How can one small protein grip a surface where greasy side chains lie among charges of both signs and exposed backbone? That is the problem posed by this site on a plasmid replication protein from Bifidobacterium, approached here with a 78-residue minibinder. All structures and changes in binding below come from computation, not measurement.

Target: MRDMTHQRKATNEKGRYWAGLIYPDSCPDDWKDRMKISGLEILVSPVHDQDIADIATGELKKPHRHVIAMWANTTTRQNAERFFEQFGGPKMILRLENPRGMARYLIHMDDPDKAPYSPEDVLEFNGADWKKNRTG

Starting binder: EIDVDLAPYVDTFSADALRPIIAEQKKERRKVKRQLREAGRNGRLRRLLRKALRKVQRLLRRAQRRLRKLEREERRRQ

Predicted complex (target, then binder):
Amino acid sequence: MRDMTHQRKATNEKGRYWAGLIYPDSCPDDWKDRMKISGLEILVSPVHDQDIADIATGELKKPHRHVIAMWANTTTRQNAERFFEQFGGPKMILRLENPRGMARYLIHMDDPDKAPYSPEDVLEFNGADWKKNRTG
Amino acid sequence: EIDVDLAPYVDTFSADALRPIIAEQKKERRKVKRQLREAGRNGRLRRLLRKALRKVQRLLRRAQRRLRKLEREERRRQ
Repeated sequence: MRDMTHQRKATNEKGRYWAGLIYPDSCPDDWKDRMKISGLEILVSPVHDQDIADIATGELKKPHRHVIAMWANTTTRQNAERFFEQFGGPKMILRLENPRGMARYLIHMDDPDKAPYSPEDVLEFNGADWKKNRTG
Repeated sequence: EIDVDLAPYVDTFSADALRPIIAEQKKERRKVKRQLREAGRNGRLRRLLRKALRKVQRLLRRAQRRLRKLEREERRRQ
């Protein structure tokens, strides 16, 4: 029997901007080359290795990088998932309406309660322009 | 899963992104409320947890409001 509960959730999932995570300890060693070869404009955060997972215990989150991949035209969730799958991170990726908020989050730019990261450590691939995207 | 303090940035996310974010933040709210009940007389911990609870609650209000707006727009197009 088909599951009909997907109707309201199954909107047309096309978009230009998609956010995901990669984990340094499990991504391919050549991940930077793969991003270059893709031809996509991509922004990658510094490694976030000081983020708090649990305030009560002080436990840190697993080290990770935030990734924003930007297609010149829209793409589907399935195609974006295929791109992110090669890096071995979490299956969940997020469709963005615009990159501004996520670009600022790459270094916790507006969040004084979280670990700050250096703007110089943001990586840009294939002409991505972090300074332009964070101002939107 | 992406762990972002979303309150300043809810406009960046699609409706499809907001739904799992809201679900995760509801779980975080339950966790923080439980930790507050268990904190006893640890004043410093209680202050940190109250601050965290206010952030989660602010984020949920903004994200849910944004999601409702996007859902209304979807219905109008259909």

Every edit names a binder residue. Each variant is made from, and compared with, the best design so far.

Binder Thr12, in a loop, hydrogen-bonds to the backbone of target Glu97 and Asn98 and rests against Gly101. Could you tell me whether p.Thr12Glu improves affinity?

Result: No, predicted affinity is about steady, and the edit is not kept. Glu12 retains the backbone pairing and adds a salt bridge to target Arg100, perhaps too exposed to water to add much.

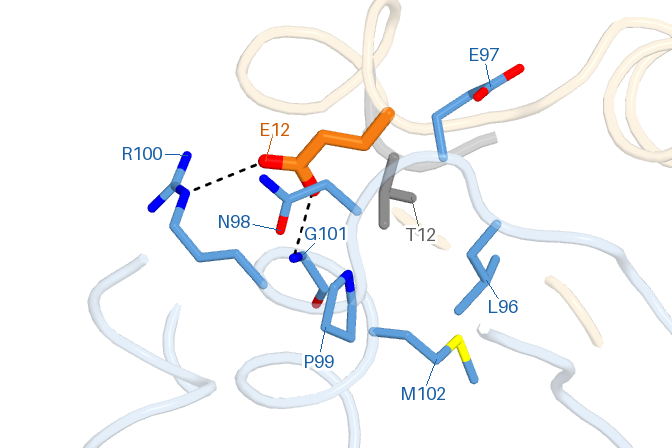
Close-up of p.Thr12Glu, with the old side chain gray, the new one orange, and target residues, including Glu97 and Arg100, blue. The close-ups each come from a single predicted structure, whose polar contacts are dashed; the text goes by what most predictions agree on, which may be fewer bonds.

Binder Leu49 lies against target Ile55, while binder Arg75 has no lasting contact. Would you keep the p.Leu49Met and p.Arg75Ser variant or drop it?

Result: Drop it; predicted binding suffers. Met49 still meets Ile55, but the binder shifts, separating its Ile2 from target Leu94. Neither edit can be blamed alone.

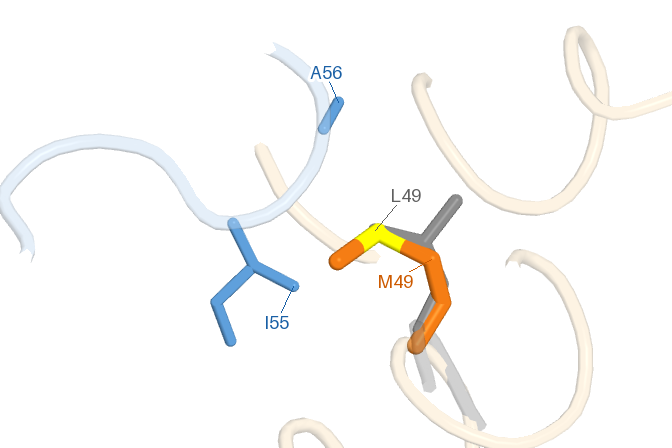
The p.Leu49Met edit beside target Ile55 and Ala56.

Binder Ile2 touches target Leu94; binder Asp16 hydrogen-bonds to target Thr11 and sits near the like-charged Glu13. How would you characterise the outcome of p.Ile2Leu with p.Asp16Leu?

Result: Greatly impaired binding is predicted. The binder cannot be placed reliably, so no new contacts are available to explain the loss.

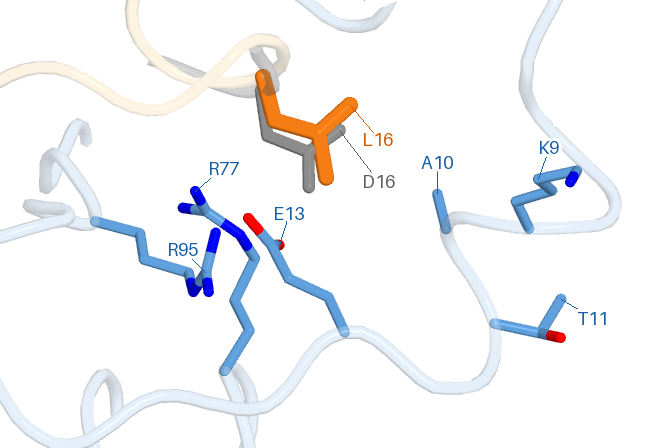
The p.Asp16Leu edit near target Thr11, Glu13 and Arg95.

Binder Thr12 pairs with the backbone of target Glu97, whereas binder Glu74 has no steady partner. Would p.Thr12Arg with p.Glu74Tyr hurt the binder's grip?

Result: Yes, predicted binding weakens sharply, and the binder's placement becomes uncertain. Repulsion between Arg12 and target Arg100 is plausible, though the edits are not tested separately.

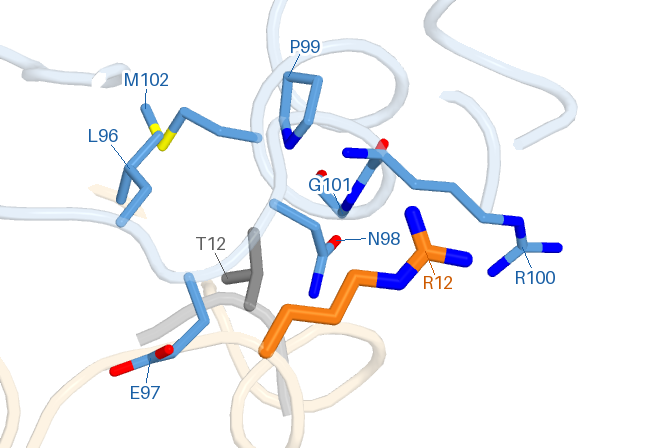
The p.Thr12Arg edit, laid onto the earlier pose, near target Glu97 and Arg100.

Binder Ile2 makes a nonpolar contact with target Leu94. Could you say whether p.Ile2Ser improves affinity?

Result: No, predicted affinity drops steeply. Ser2 finds no stable contact, and the contacts of binder Thr12 rearrange. A small polar side chain probably cannot anchor this end of the chain on a greasy surface.

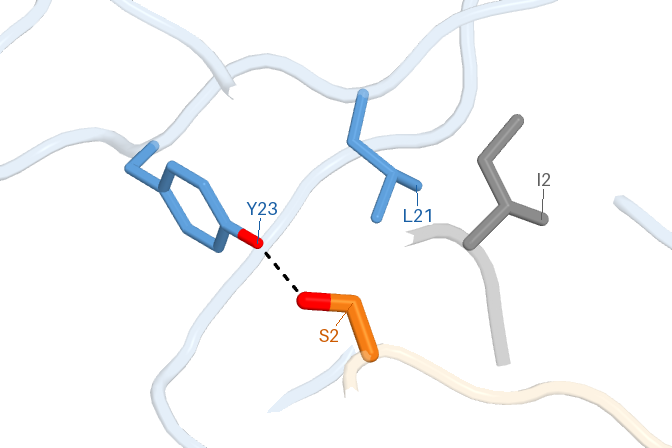
The p.Ile2Ser edit, with the old binder laid onto the new pose, near target Leu21 and Tyr23.

Binder Ile2 and Leu48 rest on target Leu94 and Ile55, respectively. Would you keep or drop p.Ile2Leu with p.Leu48Tyr?

Result: Drop it; modelled binding suffers badly, and no trustworthy arrangement emerges. Altered branching at position 2, added bulk at position 48, or both could be responsible.

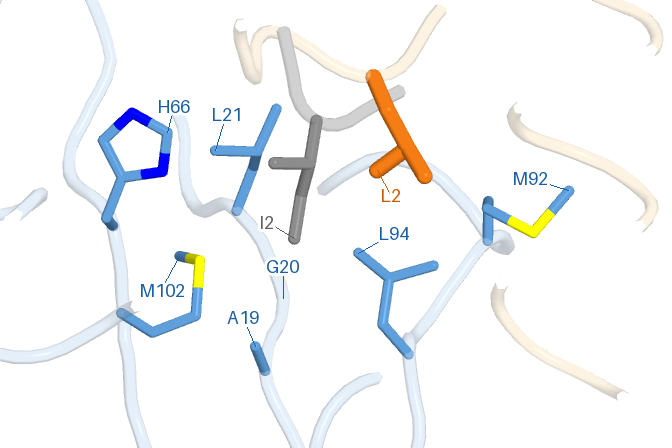
The p.Ile2Leu edit among target Leu21, Met92 and Leu94.

Binder Asp5 touches target Lys114 and lies near the acidic Asp111; binder Thr12 meets target Glu97, Asn98 and Gly101. How would you characterise p.Asp5Ser with p.Thr12Ser?

Result: Improved binding is predicted, and both edits are carried forward. Ser5 only grazes target Tyr105 and Asp111. Ser12 keeps the Glu97 pairing and hydrogen-bonds to target Asn98 and the Gly101 backbone. Binder Asp3 gains a salt bridge to target Lys114, and binder Phe13 reaches target Met102. Relief of charge repulsion and a closer loop fit may each contribute.

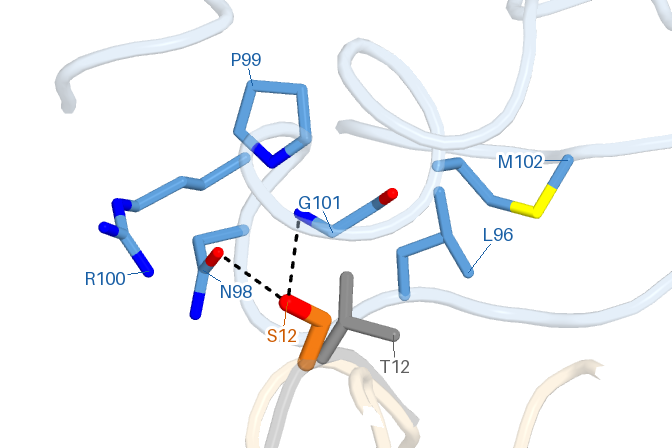
The p.Thr12Ser edit beside target Asn98 and Gly101.

Binder Leu49, on the third helix, leans on target Ile55. Would p.Leu49Phe hurt the grip?

Result: Yes, it is expected to weaken binding. Phe49 touches both Ile55 and Ala56 of the target, but binder Pro20 leaves target Met92, among other changes. The larger ring may nudge the helices out of position.

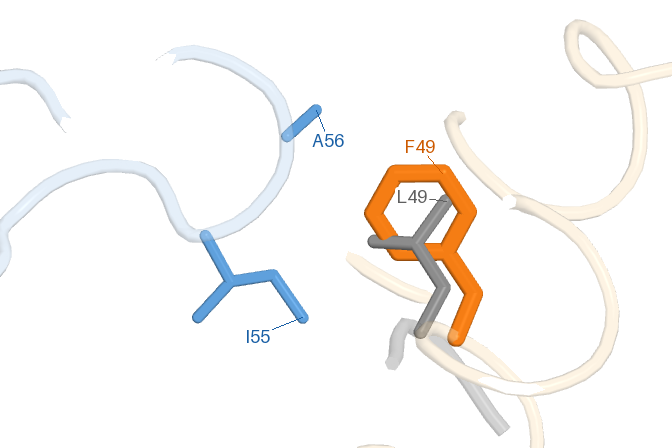
The p.Leu49Phe edit against target Ile55 and Ala56.

Binder Ile2 now touches target Met92 and Leu94, and binder Ser12 bonds to target Glu97, Asn98 and Gly101. Does p.Ile2Arg with p.Ser12Ala improve affinity?

Result: No, computed affinity falls a long way, and the binder shifts. Arg2 has no lasting partner, and Ala12 keeps only the Glu97 backbone pairing. Losing either the nonpolar anchor or the hydroxyl could be costly.

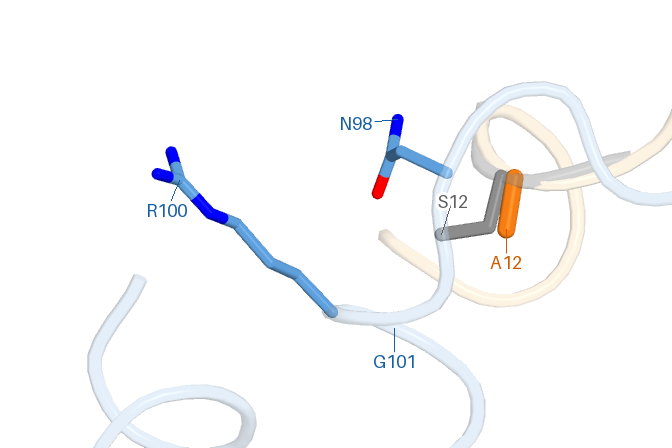
The p.Ser12Ala edit near target Asn98, Arg100 and Gly101.

Binder Asp16 lies against target Glu13 and now forms a salt bridge with target Arg95; binder Ala52 brushes target Ile55. Would you keep or drop p.Asp16Tyr with p.Ala52Gly?

Result: Drop it; predicted binding suffers greatly. Tyr16 lies against target Thr11, Glu13 and Arg77 but loses the salt bridge. Gly52 still skims Ile55, though glycine tends to loosen a helix. Either change may matter.

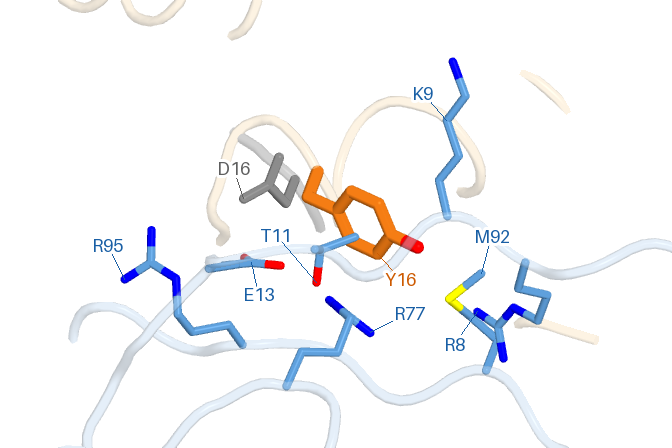
The p.Asp16Tyr edit among target Thr11, Glu13, Arg77 and Arg95.

Binder Leu45 covers target Ile55 and Ala56, while the binder's terminal Gln78 makes no steady contact. What is the binding outcome of p.Leu45Phe with p.Gln78His?

Result: Impaired binding is predicted. Phe45 retains only Ala56, and His78 remains unengaged. A poorly fitting ring is a reasonable suspect, but it is not tested alone.

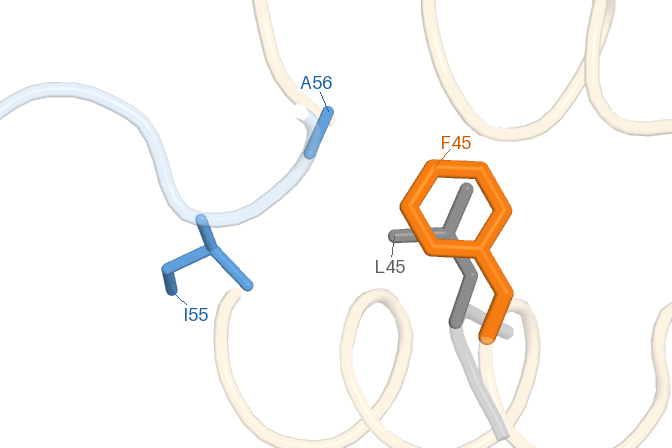
The p.Leu45Phe edit beside target Ile55 and Ala56.

Binder Tyr9 rests on target Gly101, Arg104 and Asp110, hydrogen-bonding to the last; binder Leu45 covers target Ile55 and Ala56. Would p.Tyr9Trp with p.Leu45Arg hurt the grip?

Result: Yes, modelled binding weakens. Trp9 touches only Gly101, and Arg45 trades nonpolar contact for a hydrogen bond to the Ala56 backbone. Poorer packing at either site could explain the loss.

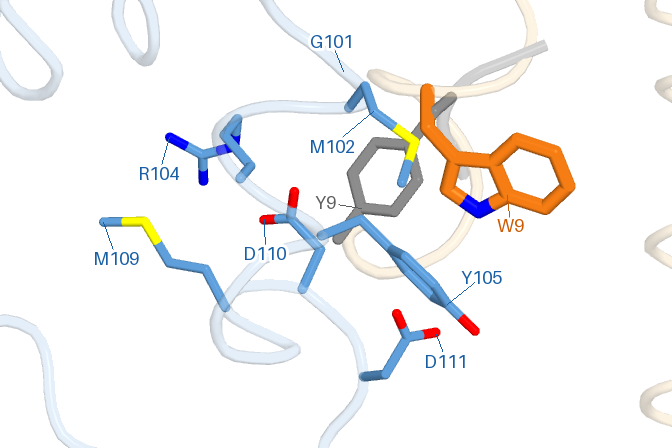
The p.Tyr9Trp edit near target Gly101, Arg104 and Asp110.

Binder Glu1 only just reaches target Leu21 and Pro90. Can you tell whether p.Glu1Asp improves affinity?

Result: No, predicted affinity stays about level, and the edit is left behind. Asp1 has no stable contact, suggesting that this side chain contributes little. Binder Asp3 also loses its salt bridges to target Lys61 and Lys114, so these may be dispensable.

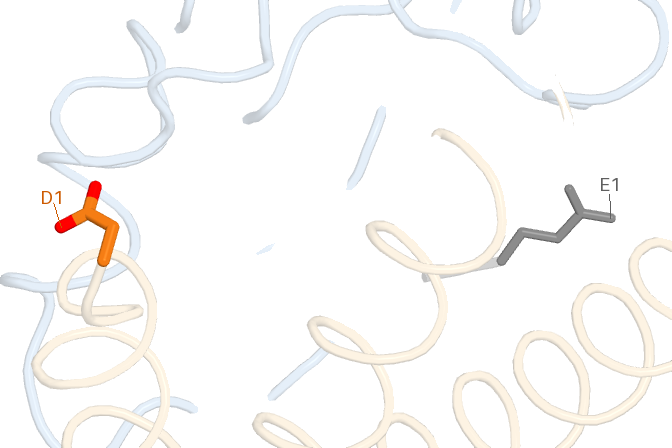
The p.Glu1Asp edit, with the old binder laid onto the new pose and no target residue close enough to draw.

Binder Phe13 sits against target Leu96 and Met102. Would you keep the p.Phe13Ala variant or drop it?

Result: Drop it; predicted binding suffers severely. Ala13 merely grazes target Glu97, and binder Asp3 and Tyr9 change partners. The ring probably buries nonpolar surface and holds the surrounding loop in place.

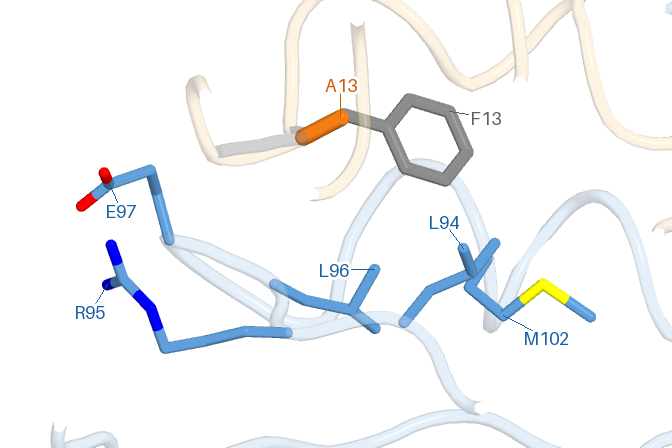
The p.Phe13Ala edit among target Leu96, Glu97 and Met102.

Binder Pro8, in the first helix, makes only glancing contact with target Asp110. How would you characterise p.Pro8Gln?

Result: Greatly improved binding is predicted, and this variant becomes the best design so far. Gln8 hydrogen-bonds to target Asp111, binder Leu6 gains contact with target Met102, and binder Asp11 gains a backbone hydrogen bond to target Asn98. A neutral donor likely suits this acidic loop, and removing proline may also let the backbone settle.

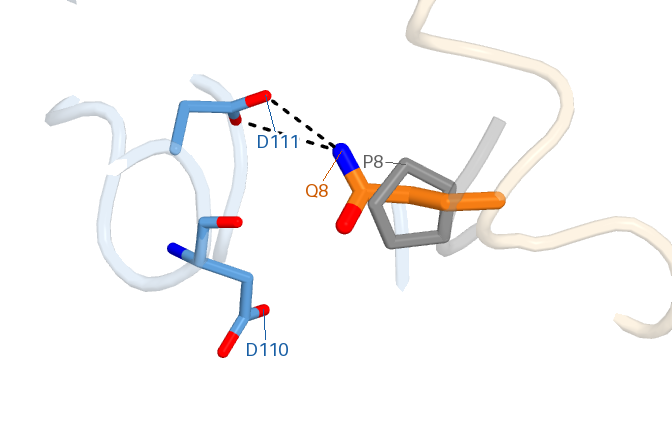
The p.Pro8Gln edit beside target Asp110 and Asp111.

Binder Ile2 now only brushes target Met92 and Leu94; binder Tyr9 lies against target Gly101, Arg104 and Tyr105 and hydrogen-bonds to Asp110. Would p.Ile2Leu with p.Tyr9Ser hurt the grip?

Result: Yes, computed binding weakens. Leu2 settles on Met92, but Ser9 retains only Gly101, and the bond from binder Gln8 to target Asp111 disappears. The missing ring is a likely cause, although p.Ile2Leu may share the blame.

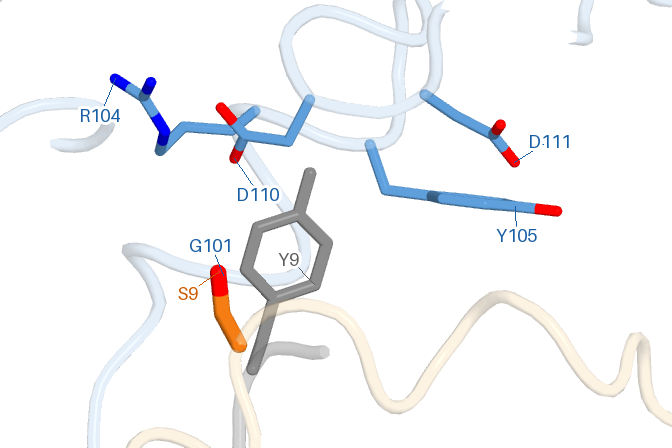
The p.Tyr9Ser edit near target Gly101, Arg104, Tyr105 and Asp110.

The best design overall carries p.Asp5Ser, p.Pro8Gln and p.Thr12Ser. Its interface is modelled with confidence, and it is predicted to bind far better than the starting binder.

Final binder: EIDVSLAQYVDSFSADALRPIIAEQKKERRKVKRQLREAGRNGRLRRLLRKALRKVQRLLRRAQRRLRKLEREERRRQ

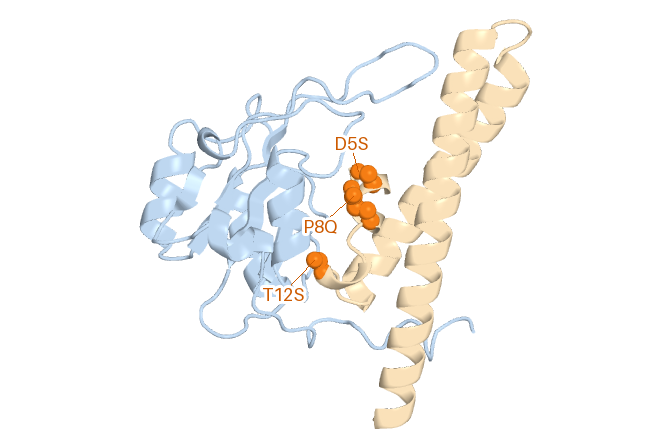
The whole final complex, with the target pale blue, the binder pale orange, and side chains that differ from the start as orange spheres.

For this target, the predictions favor a binder loop whose Ser12 and Ser14 pair with the backbone of target Glu97 and Arg95. Within that loop, binder position 13 needs a large nonpolar side chain, such as phenylalanine, against target Leu96 and Met102. Isoleucine is favored at binder position 2, despite its light contact in the final model. Near target Asp110 and Asp111, neutral hydrogen-bonding side chains do best: most clearly binder Gln8, with Ser5 and Tyr9 supported by paired edits. Binder leucines 45, 48 and 49 supply a second nonpolar patch around target Ile55, and binder Asp16, Lys31 and Lys51 meet opposite charges at target Arg95, Asp54 and Asp113.

The predictions disfavor a polar residue at binder position 2, stripping the ring from Phe13, and phenylalanine at position 49. Less certainly, since these edits come in pairs, they also argue against arginine at position 12, replacing Tyr9 or Asp16, and bulkier side chains at positions 45 and 48.